Client: What surface does the antibody Fv cover on this target, a translation elongation factor-like protein from unclassified Chloroflexota?

Consultant: It covers several strands and their adjoining loops, where hydrophobic side chains lie among polar and charged ones. Every structure and every gain, loss or tie discussed here is computed, not measured.

Client: The target sequence is: MEGYQYVGVVTHYFDRIGVAVILLNDVLYVDDWVLFYGPRTEFEQQVISMQMNHQGVDRGEPGDEIAIKVDEPVREGDEVYLLLDQQQ

The starting design, numbered sequentially along each chain, is: VH: QVHLVQSGSELKKPGASVKVSCKASGYSFIFYAIKWVRQAPGQGLEWMGWIDMDTGKPAYAQGFTGRFVFSLDTSVDTAFLEISSLKTEDTGIYYCATEEFIVSTEDNKLDWISDVWGRGTLVTVSS VL: QSVLTQPPSASGTPGQSVNISCSGSSSNIGSDRVYWYQQLPGTAPKLLIYRNDERPSGVPDRFSGSKSDTSASLAISGLRSEDEADYYCATYDDNGSDGLFGGGTKLTVL

Computed backbone of the complex, before any changes:
């Protein structure tokens, strides 16, 4: 998967507020661009905000469960990939 | 430090419409919505629903899915409540409040925080 | 439907304690978190308690919440004349799609 780095998997989705819980396998920062990918899911978005441990954070580490607002619906088991930015 | 400034009191006749504004200034930290709450004279609080400030998507409590419309103008960070075909029983104070949520990933639950409220807009409907 | 029942009034003397009850069901208090709001006369509601028993910053510790089974209680110790207000319990489901307020309790401090 060239240009992408696997960073985690969706473990829960709050459909009414459009928030996904992600178990991270690699570091992720606010402002990073990610791909959500699964059998019924394929879209890219920027990470605008992130919650962990009941508060807003700027980054997540491997093993963390984080919450982010998503632009489109996601499902449990959808994979999350960091877009490796080379243009700026 | 979000601040909510609501529009002034309204006096209307039955059958008219009203549009209440709720201007937000400042920022929420994580996730942001505006909740609407009604209070009829001498009565308790009644949750009407909310609008997502990012998407503009409204959600309505049961009983508020007809004549009540939430909307958002992101260019001026203002949420609106519009009530059409006003009835005398629509008389009351209409509050907007911030709706913040904390995600508890340990049990996949949400906690709802409504820390900031507007001062309310009195809508009086009488002939 | 879902109803949260509060006594319409409560009273106490300065320095004493009072409890305000909130009765519900397994479908609201039994499964959802409980919130408490204070409404001083002529003002907007103010959040006192969230997550059953947590206080926002700035709420004194003489306000405490508890929940057991399908009931909740707001305890106010060291009553002061400025505590004279209406108090509402509330629940929200875990998606925030439905909210309920109790009917409110008018607290008088004699």
């Amino acid at each position: 998967m060239e240009g992408y780095q696997y960073v985690g998997v969706v473990t829960h989705y709050f459909d009414r507020i459009g928030v996904a819980v992600i178990l991270l396998n690699d570091v992720l920062y606010v402002d990073d661009w990610v791909l959500f990918y699964g059998p019924r899911t394929e879209f890219e978005q920027q990470v605008i905000s992130m919650q962990m441990n009941h508060q807003g954070v700027d980054r997540g580490e491997p093993g963390d469960e984080i919450a982010i607002k998503v632009d489109e619906p996601v499902r449990e088991g959808d994979e999350v990939y960091l877009l490796l930015d080379q243009q700026q | 430090q979000v601040h909510l400034v609501q529009s002034g009191s309204e006096l209307k006749k039955p059958g008219a419409s009203v549009k209440v504004s709720c201007k937000a200034s400042g920022y929420s930290f994580i996730f942001y919505a505006i909740k609407w709450v009604r209070q009829a004279p001498g009565q308790g609080l009644e949750w009407m629903g909310w609008i997502d400030m990012d998407t503009g998507k409204p959600a309505y409590a049961q009983g508020f899915t007809g004549r009540f419309v939430f909307s958002l103008d992101t260019s001026v960070d203002t949420a609106f409540l519009e009530i059409s075909s006003l009835k005398t029983e629509d008389t009351g104070i209409y509050y907007c409040a911030t709706e913040e949520f904390i995600v508890s990933t340990e049990d996949n639950k949400l906690d709802w925080i409504s820390d900031v409220w507007g001062r309310g807009t009195l809508v009086t409907v009488s002939s | 439907q879902s109803v949260l029942t509060q006594p319409p009034s409560a009273s106490g003397t300065p320095g004493q304690s009072v409890n305000i009850s909130c009765s519900g069901s397994s479908s609201n208090i039994g499964s959802d978190r409980v919130y408490w709001y204070q409404q001083l006369p002529g003002t907007a509601p103010k959040l006192l308690i969230y997550r059953n028993d947590e206080r926002p910053s700035g709420v004194p510790d003489r306000f405490s919440g508890s929940k057991s089974d399908t009931s909740a209680s707001l305890a106010i110790s060291g009553l002061r004349s400025e505590d004279e207000a209406d108090y509402y319990c509330a629940t929200y489901d875990d998606n925030g799609s439905d909210g309920l307020f109790g009917g409110g309790t008018k607290l008088t401090v004699l």

Does heavy-chain F31W+S114T reduce affinity for the target?

Consultant: No, predicted affinity seems steady. In CDR-H1, F31 rests against target V19, Q51, I68 and K69. The larger tryptophan also reaches target S49, M50 and A67 and hydrogen-bonds to S49, without evident benefit. Position 114 makes no lasting contact either way. The start remains the working design.

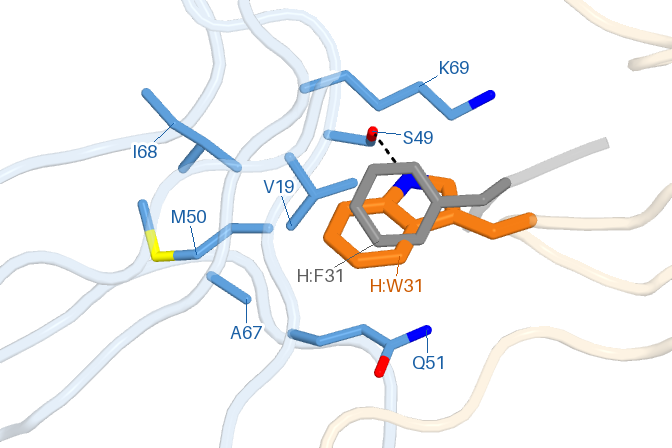
Heavy-chain F31W near target V19, S49 and K69, with the old side chain gray, the new one orange and target residues blue. Only one of the repeated predictions is pictured each time, with dashes for its possible hydrogen bonds; the text counts only contacts that most of the models share.

Client: What is the expected outcome of heavy-chain F31W+A33G?

Consultant: Binding is likely comparable, so neither mutation is kept. W31 again hydrogen-bonds to target S49, and heavy-chain F101 now touches target K69. Neither alanine nor glycine at 33 engages the target.

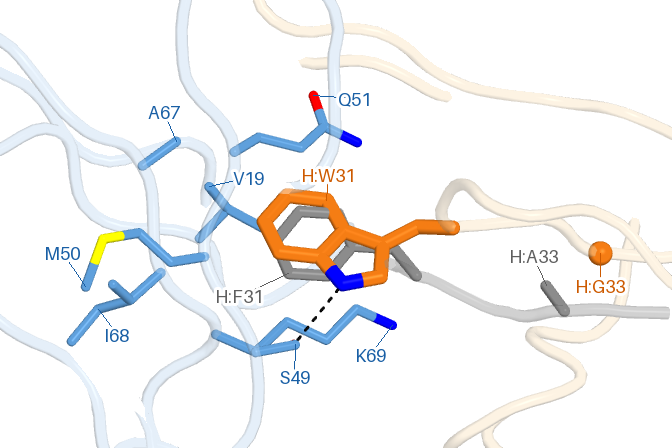
Heavy-chain F31W+A33G with target V19, S49, Q51 and K69.

Client: Does heavy-chain F31Y+I102S make the association less stable?

Consultant: Yes, the predicted association is far less stable, and no reliable pose emerges. Tyrosine adds a hydroxyl to the ring beside target V19 and I68, while serine removes the CDR-H3 isoleucine that leans on target H54. Either could be responsible, and both are dropped.

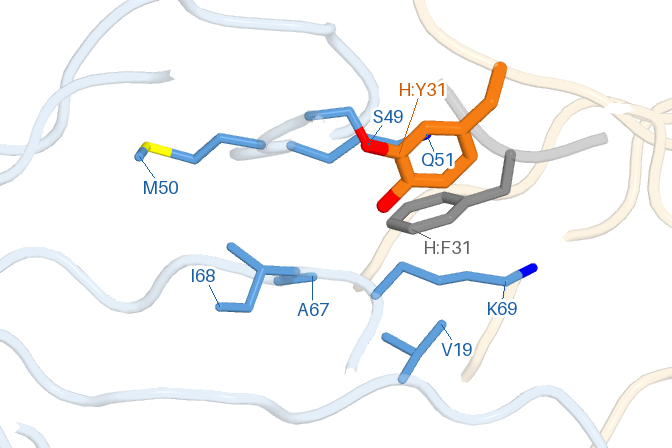
Heavy-chain F31Y with target V19, Q51, I68 and K69.

Client: Is binding up, down or flat after heavy-chain I102P+V103A plus light-chain D98N?

Consultant: Down in the prediction, with a different pose. V103 sits against target F14, Q51 and A67, its backbone hydrogen-bonded to Q51, whereas alanine only grazes target H54. Position 102 moves from target H54 to F14, and light-chain 98 stays out of contact. A smaller side chain and a stiffer backbone may both unsettle CDR-H3. The working design stands.

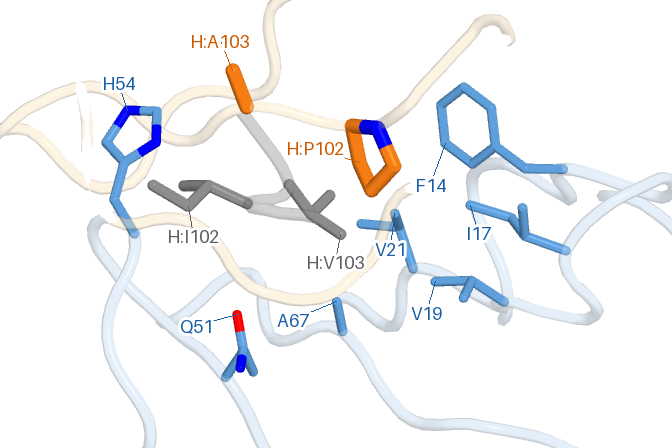
Heavy-chain I102P+V103A with target F14, Q51, H54 and A67.

Client: Does heavy-chain D52N plus light-chain D98Y reduce affinity?

Consultant: Yes, modelled affinity seems to decrease, and the pose is uncertain. D52 in CDR-H2 forms a salt bridge with target K69, which neutral asparagine cannot do. That is a plausible cause, although light-chain D98 has no steady contact and its bulky replacement could also interfere. Neither is kept.

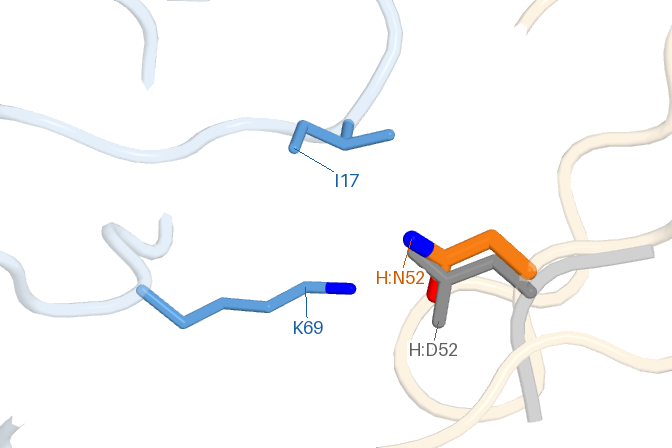
Heavy-chain D52N, laid onto the earlier design's pose, with target I17 and K69.

Client: What should I expect from heavy-chain F31W+S114T plus light-chain S97H?

Consultant: Binding is likely comparable, leaving the working design unchanged. W31 makes its hydrogen bond to target S49, and T114 stays clear. In CDR-L3, histidine keeps the serine's contact with target R16 and adds a hydrogen bond. Heavy-chain I30 gains target I48 and K69, and light-chain R51 reaches target H54. Extra contacts evidently need not improve the prediction.

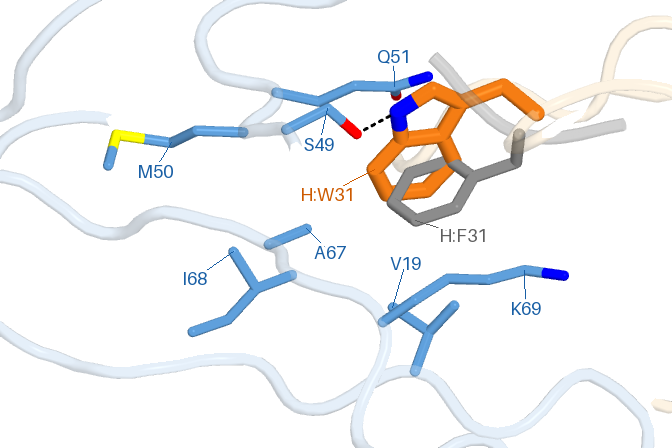
Heavy-chain F31W with target S49, Q51, A67 and K69.

Client: Does light-chain N95D make the association less stable?

Consultant: No, computed stability is about the same. N95 hydrogen-bonds to target D15 and lies against target R16. Aspartate forms a salt bridge with R16 but brings its negative charge close to D15, so attraction and repulsion may cancel. N95 stays.

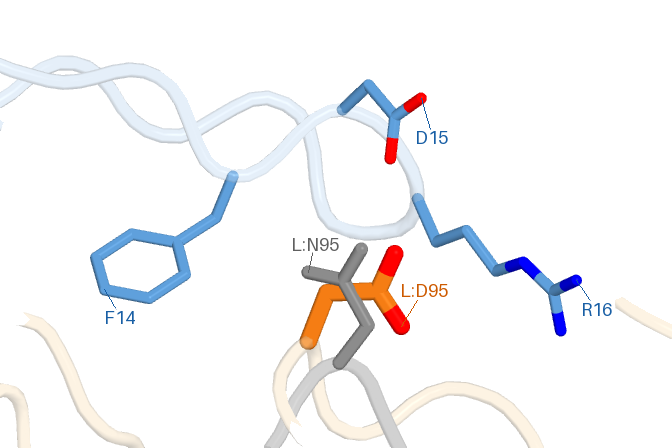
Light-chain N95D with target F14, D15 and R16.

Client: Up, down or flat after heavy-chain F31N?

Consultant: Predicted binding is down. Asparagine only brushes target S49 and Q51, giving up the ring's contacts with V19, I68 and K69. As a lone mutation, it suggests that this patch needs a large nonpolar surface. It is discarded.

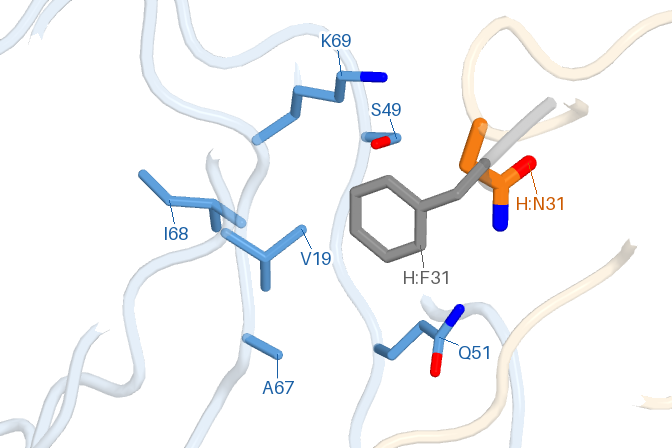
Heavy-chain F31N with target V19, S49, Q51 and I68.

Client: Does heavy-chain F31W plus light-chain D94S+S97G reduce affinity?

Consultant: No, predicted affinity seems to increase, and this mutant becomes the working design. W31 covers its patch and hydrogen-bonds to target S49. Light-chain 94 skims target F14 before and after, while light-chain G97 and N95 ease away from target R16. The heavy-chain I30 backbone bonds to target K69, and light-chain R51 meets target H54. Those gains also appear in an earlier tie, so the CDR-L3 mutations may matter, but the contacts do not show how.

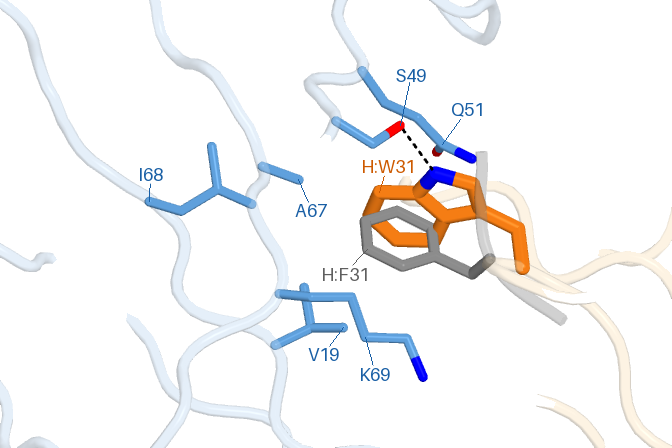
Heavy-chain F31W with target V19, S49, A67 and I68.

Client: What is the expected outcome of light-chain G97H on that working design?

Consultant: Binding is likely comparable, so glycine stays. Where glycine hardly reaches target R16, histidine rests against it and hydrogen-bonds to target D15, but light-chain R51 loses target H54. Glycine itself therefore seems unnecessary for the preceding gain.

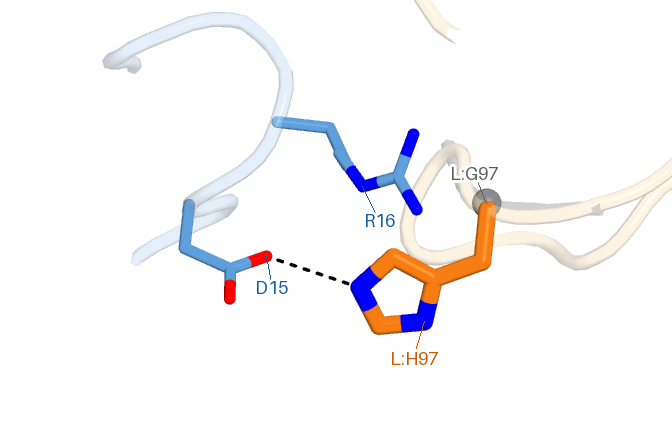
Light-chain G97H with target D15 and R16.

Client: Does heavy-chain W31D+I102T+N108G make the association less stable?

Consultant: Yes, it is predicted to be far less stable, with no dependable pose. The mutant replaces the ring over target V19 and I68 with a small acid, shrinks the side chain against target H54 and deletes the one against target H12. Losing the ring fits the F31N result, though the blame cannot be apportioned. All are dropped.

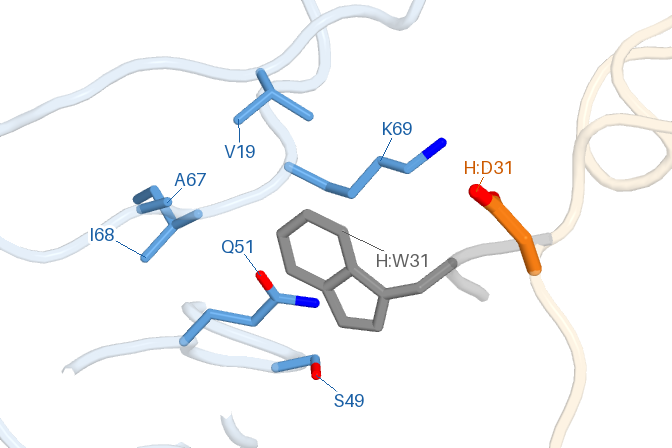
Heavy-chain W31D, laid onto the earlier design's pose, with target V19, I68 and K69.

Client: Up, down or flat after heavy-chain V103N?

Consultant: Down, by the prediction, and the pose shifts. Asparagine hydrogen-bonds to target H54, but the valine's packing against target F14 and A67 disappears, as does the backbone bond to Q51. A polar amide probably suits that hydrophobic spot poorly. Valine stays.

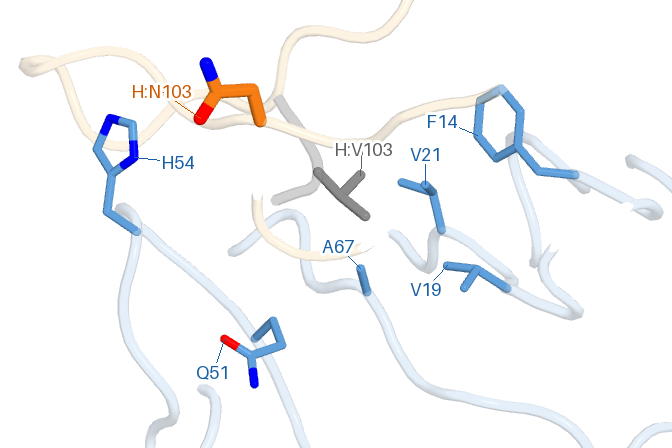
Heavy-chain V103N with target F14, Q51, H54 and A67.

Client: Does heavy-chain D52N+E106D reduce affinity?

Consultant: Yes, computed affinity seems to decrease, so neither is kept. N52 loses the salt bridge and only grazes target I17 and K69. The shorter D106 loses the glutamate's hydrogen bond to target H54, and light-chain R51 lets go of H54 too. Both mutants carrying D52N fare worse, which points toward the charge without isolating it.

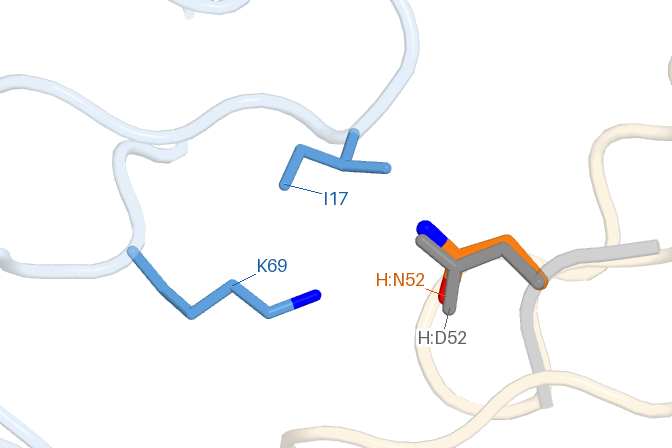
Heavy-chain D52N with target I17 and K69.

Client: And the expected outcome of heavy-chain V103H?

Consultant: Binding is likely severely impaired, and no trustworthy pose is found. Histidine is probably too bulky and polar for the valine's place against target F14 and A67. Alongside the alanine and asparagine mutants, this suggests a need for a snug hydrophobic fit. Valine stays again.

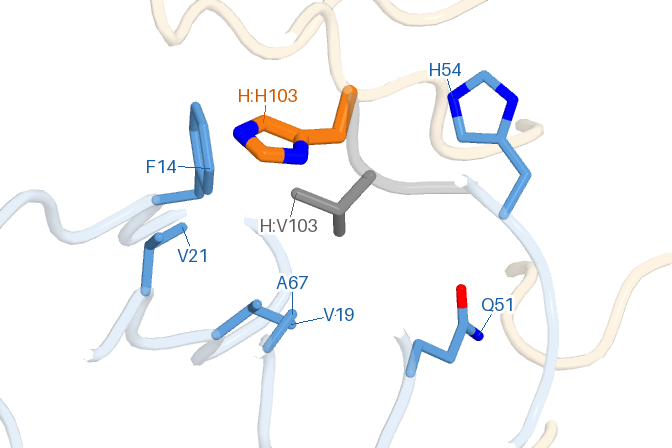
Heavy-chain V103H with target F14, V19, Q51 and A67.

Client: Does heavy-chain I102R+W112I make the association less stable?

Consultant: No, the modelled association becomes more stable, making this the working design. Arginine lies against target H54 as isoleucine does, and position 112 remains out of contact. Nearby, heavy-chain V103 gains a backbone-to-backbone hydrogen bond with target H54, while heavy-chain T105 and D111 bond to target N53 and H54, respectively. Heavy-chain I30 and E106 lose their hydrogen bonds, and W31 packs less on target S49. CDR-H3 may settle more favorably, but neither mutation can be credited alone.

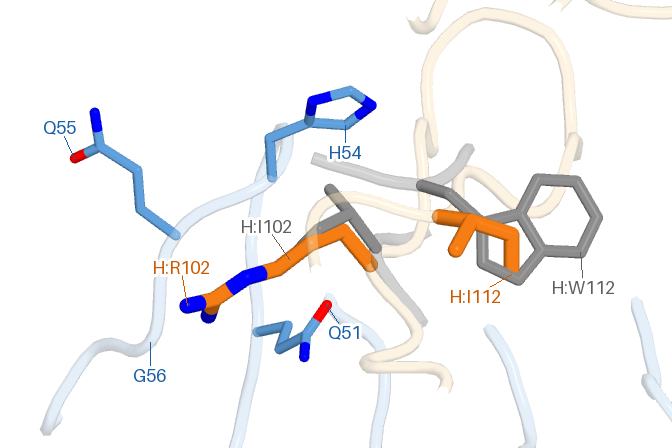
Heavy-chain I102R+W112I with target Q51, H54, Q55 and G56.

Client: Up, down or flat after heavy-chain D54A+S104A?

Consultant: Flat in the prediction, so the working design stands. Heavy-chain 54 only skims target K69 as either residue, and A104 sits more closely against target H54 than serine does. Heavy-chain W31 regains packing on target S49, and T105 touches target I66. Neither replaced side chain seems essential here.

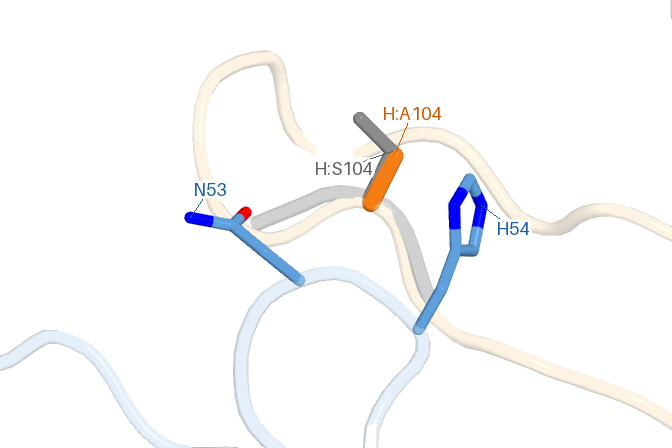
Heavy-chain S104A with target N53 and H54.

Client: Does heavy-chain A59G reduce affinity?

Consultant: No, predicted affinity seems to increase, and it joins the working design. Removing this CDR-H2 methyl group ends its contact with target R16. Heavy-chain W50 trades packing on target I17 for a hydrogen bond to the R16 backbone, while light-chain D98 loses a salt bridge to R16. Heavy-chain I30 and W31 recover their contacts with target K69 and S49. The extra room may let the target loop seat better.

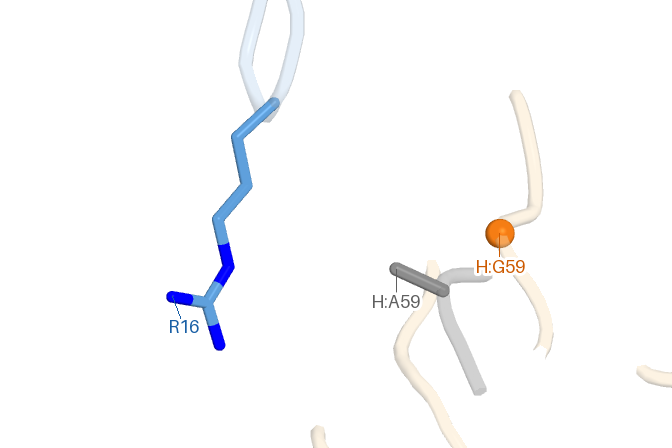
Heavy-chain A59G with target R16.

Client: What is the expected outcome of heavy-chain F101L plus light-chain D93N+N95Y?

Consultant: Binding is likely much impaired, and the mutant is set aside. Leucine keeps the backbone bond to target Q51 but loses the ring's packing on target R16 and I17. Light-chain 93 loses a faint contact with R16, and light-chain 95 swaps a hydrogen bond to target H12 for a light touch on R16. Heavy-chain W50 and W31 also lose their contacts with the R16 backbone and target I68, respectively. The lost ring is a plausible, unproven cause.

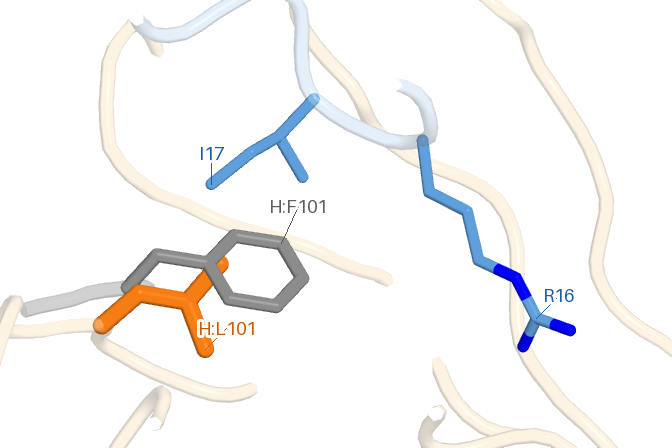
Heavy-chain F101L with target R16 and I17.

Client: Which design is best overall?

Consultant: It carries heavy-chain F31W+A59G+I102R+W112I and light-chain D94S+S97G. It is predicted to bind far better than the start, with a confidently modelled interface.

Its sequence is: VH: QVHLVQSGSELKKPGASVKVSCKASGYSFIWYAIKWVRQAPGQGLEWMGWIDMDTGKPGYAQGFTGRFVFSLDTSVDTAFLEISSLKTEDTGIYYCATEEFRVSTEDNKLDIISDVWGRGTLVTVSS VL: QSVLTQPPSASGTPGQSVNISCSGSSSNIGSDRVYWYQQLPGTAPKLLIYRNDERPSGVPDRFSGSKSDTSASLAISGLRSEDEADYYCATYDSNGGDGLFGGGTKLTVL

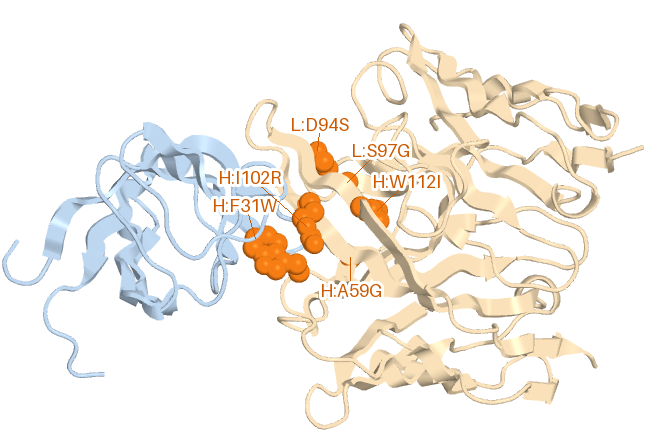
The whole final complex, with the target pale blue, the binder pale orange and side chains differing from the start as orange spheres.

Client: So what does this target want from a binder?

Consultant: The predictions favor a large aromatic, phenylalanine or tryptophan, at heavy-chain 31 over target V19, Q51, I68 and K69. They also favor valine at heavy-chain 103 against target F14 and A67, with its backbone bonded to Q51 and H54. Glycine at heavy-chain 59 is preferred to alanine beside target R16.

With less certainty, because the evidence comes from combined mutations, they favor an acid at heavy-chain 52 for target K69, phenylalanine at heavy-chain 101 on target R16 and I17, and arginine at heavy-chain 102 against target H54, paired with heavy-chain I112. Light-chain 97 appears tolerant.

They argue against small polar residues at heavy-chain 31 and polar or bulky ones at heavy-chain 103. An added charge near target D15 and R16, or an extra hydrogen bond, should not be assumed to help.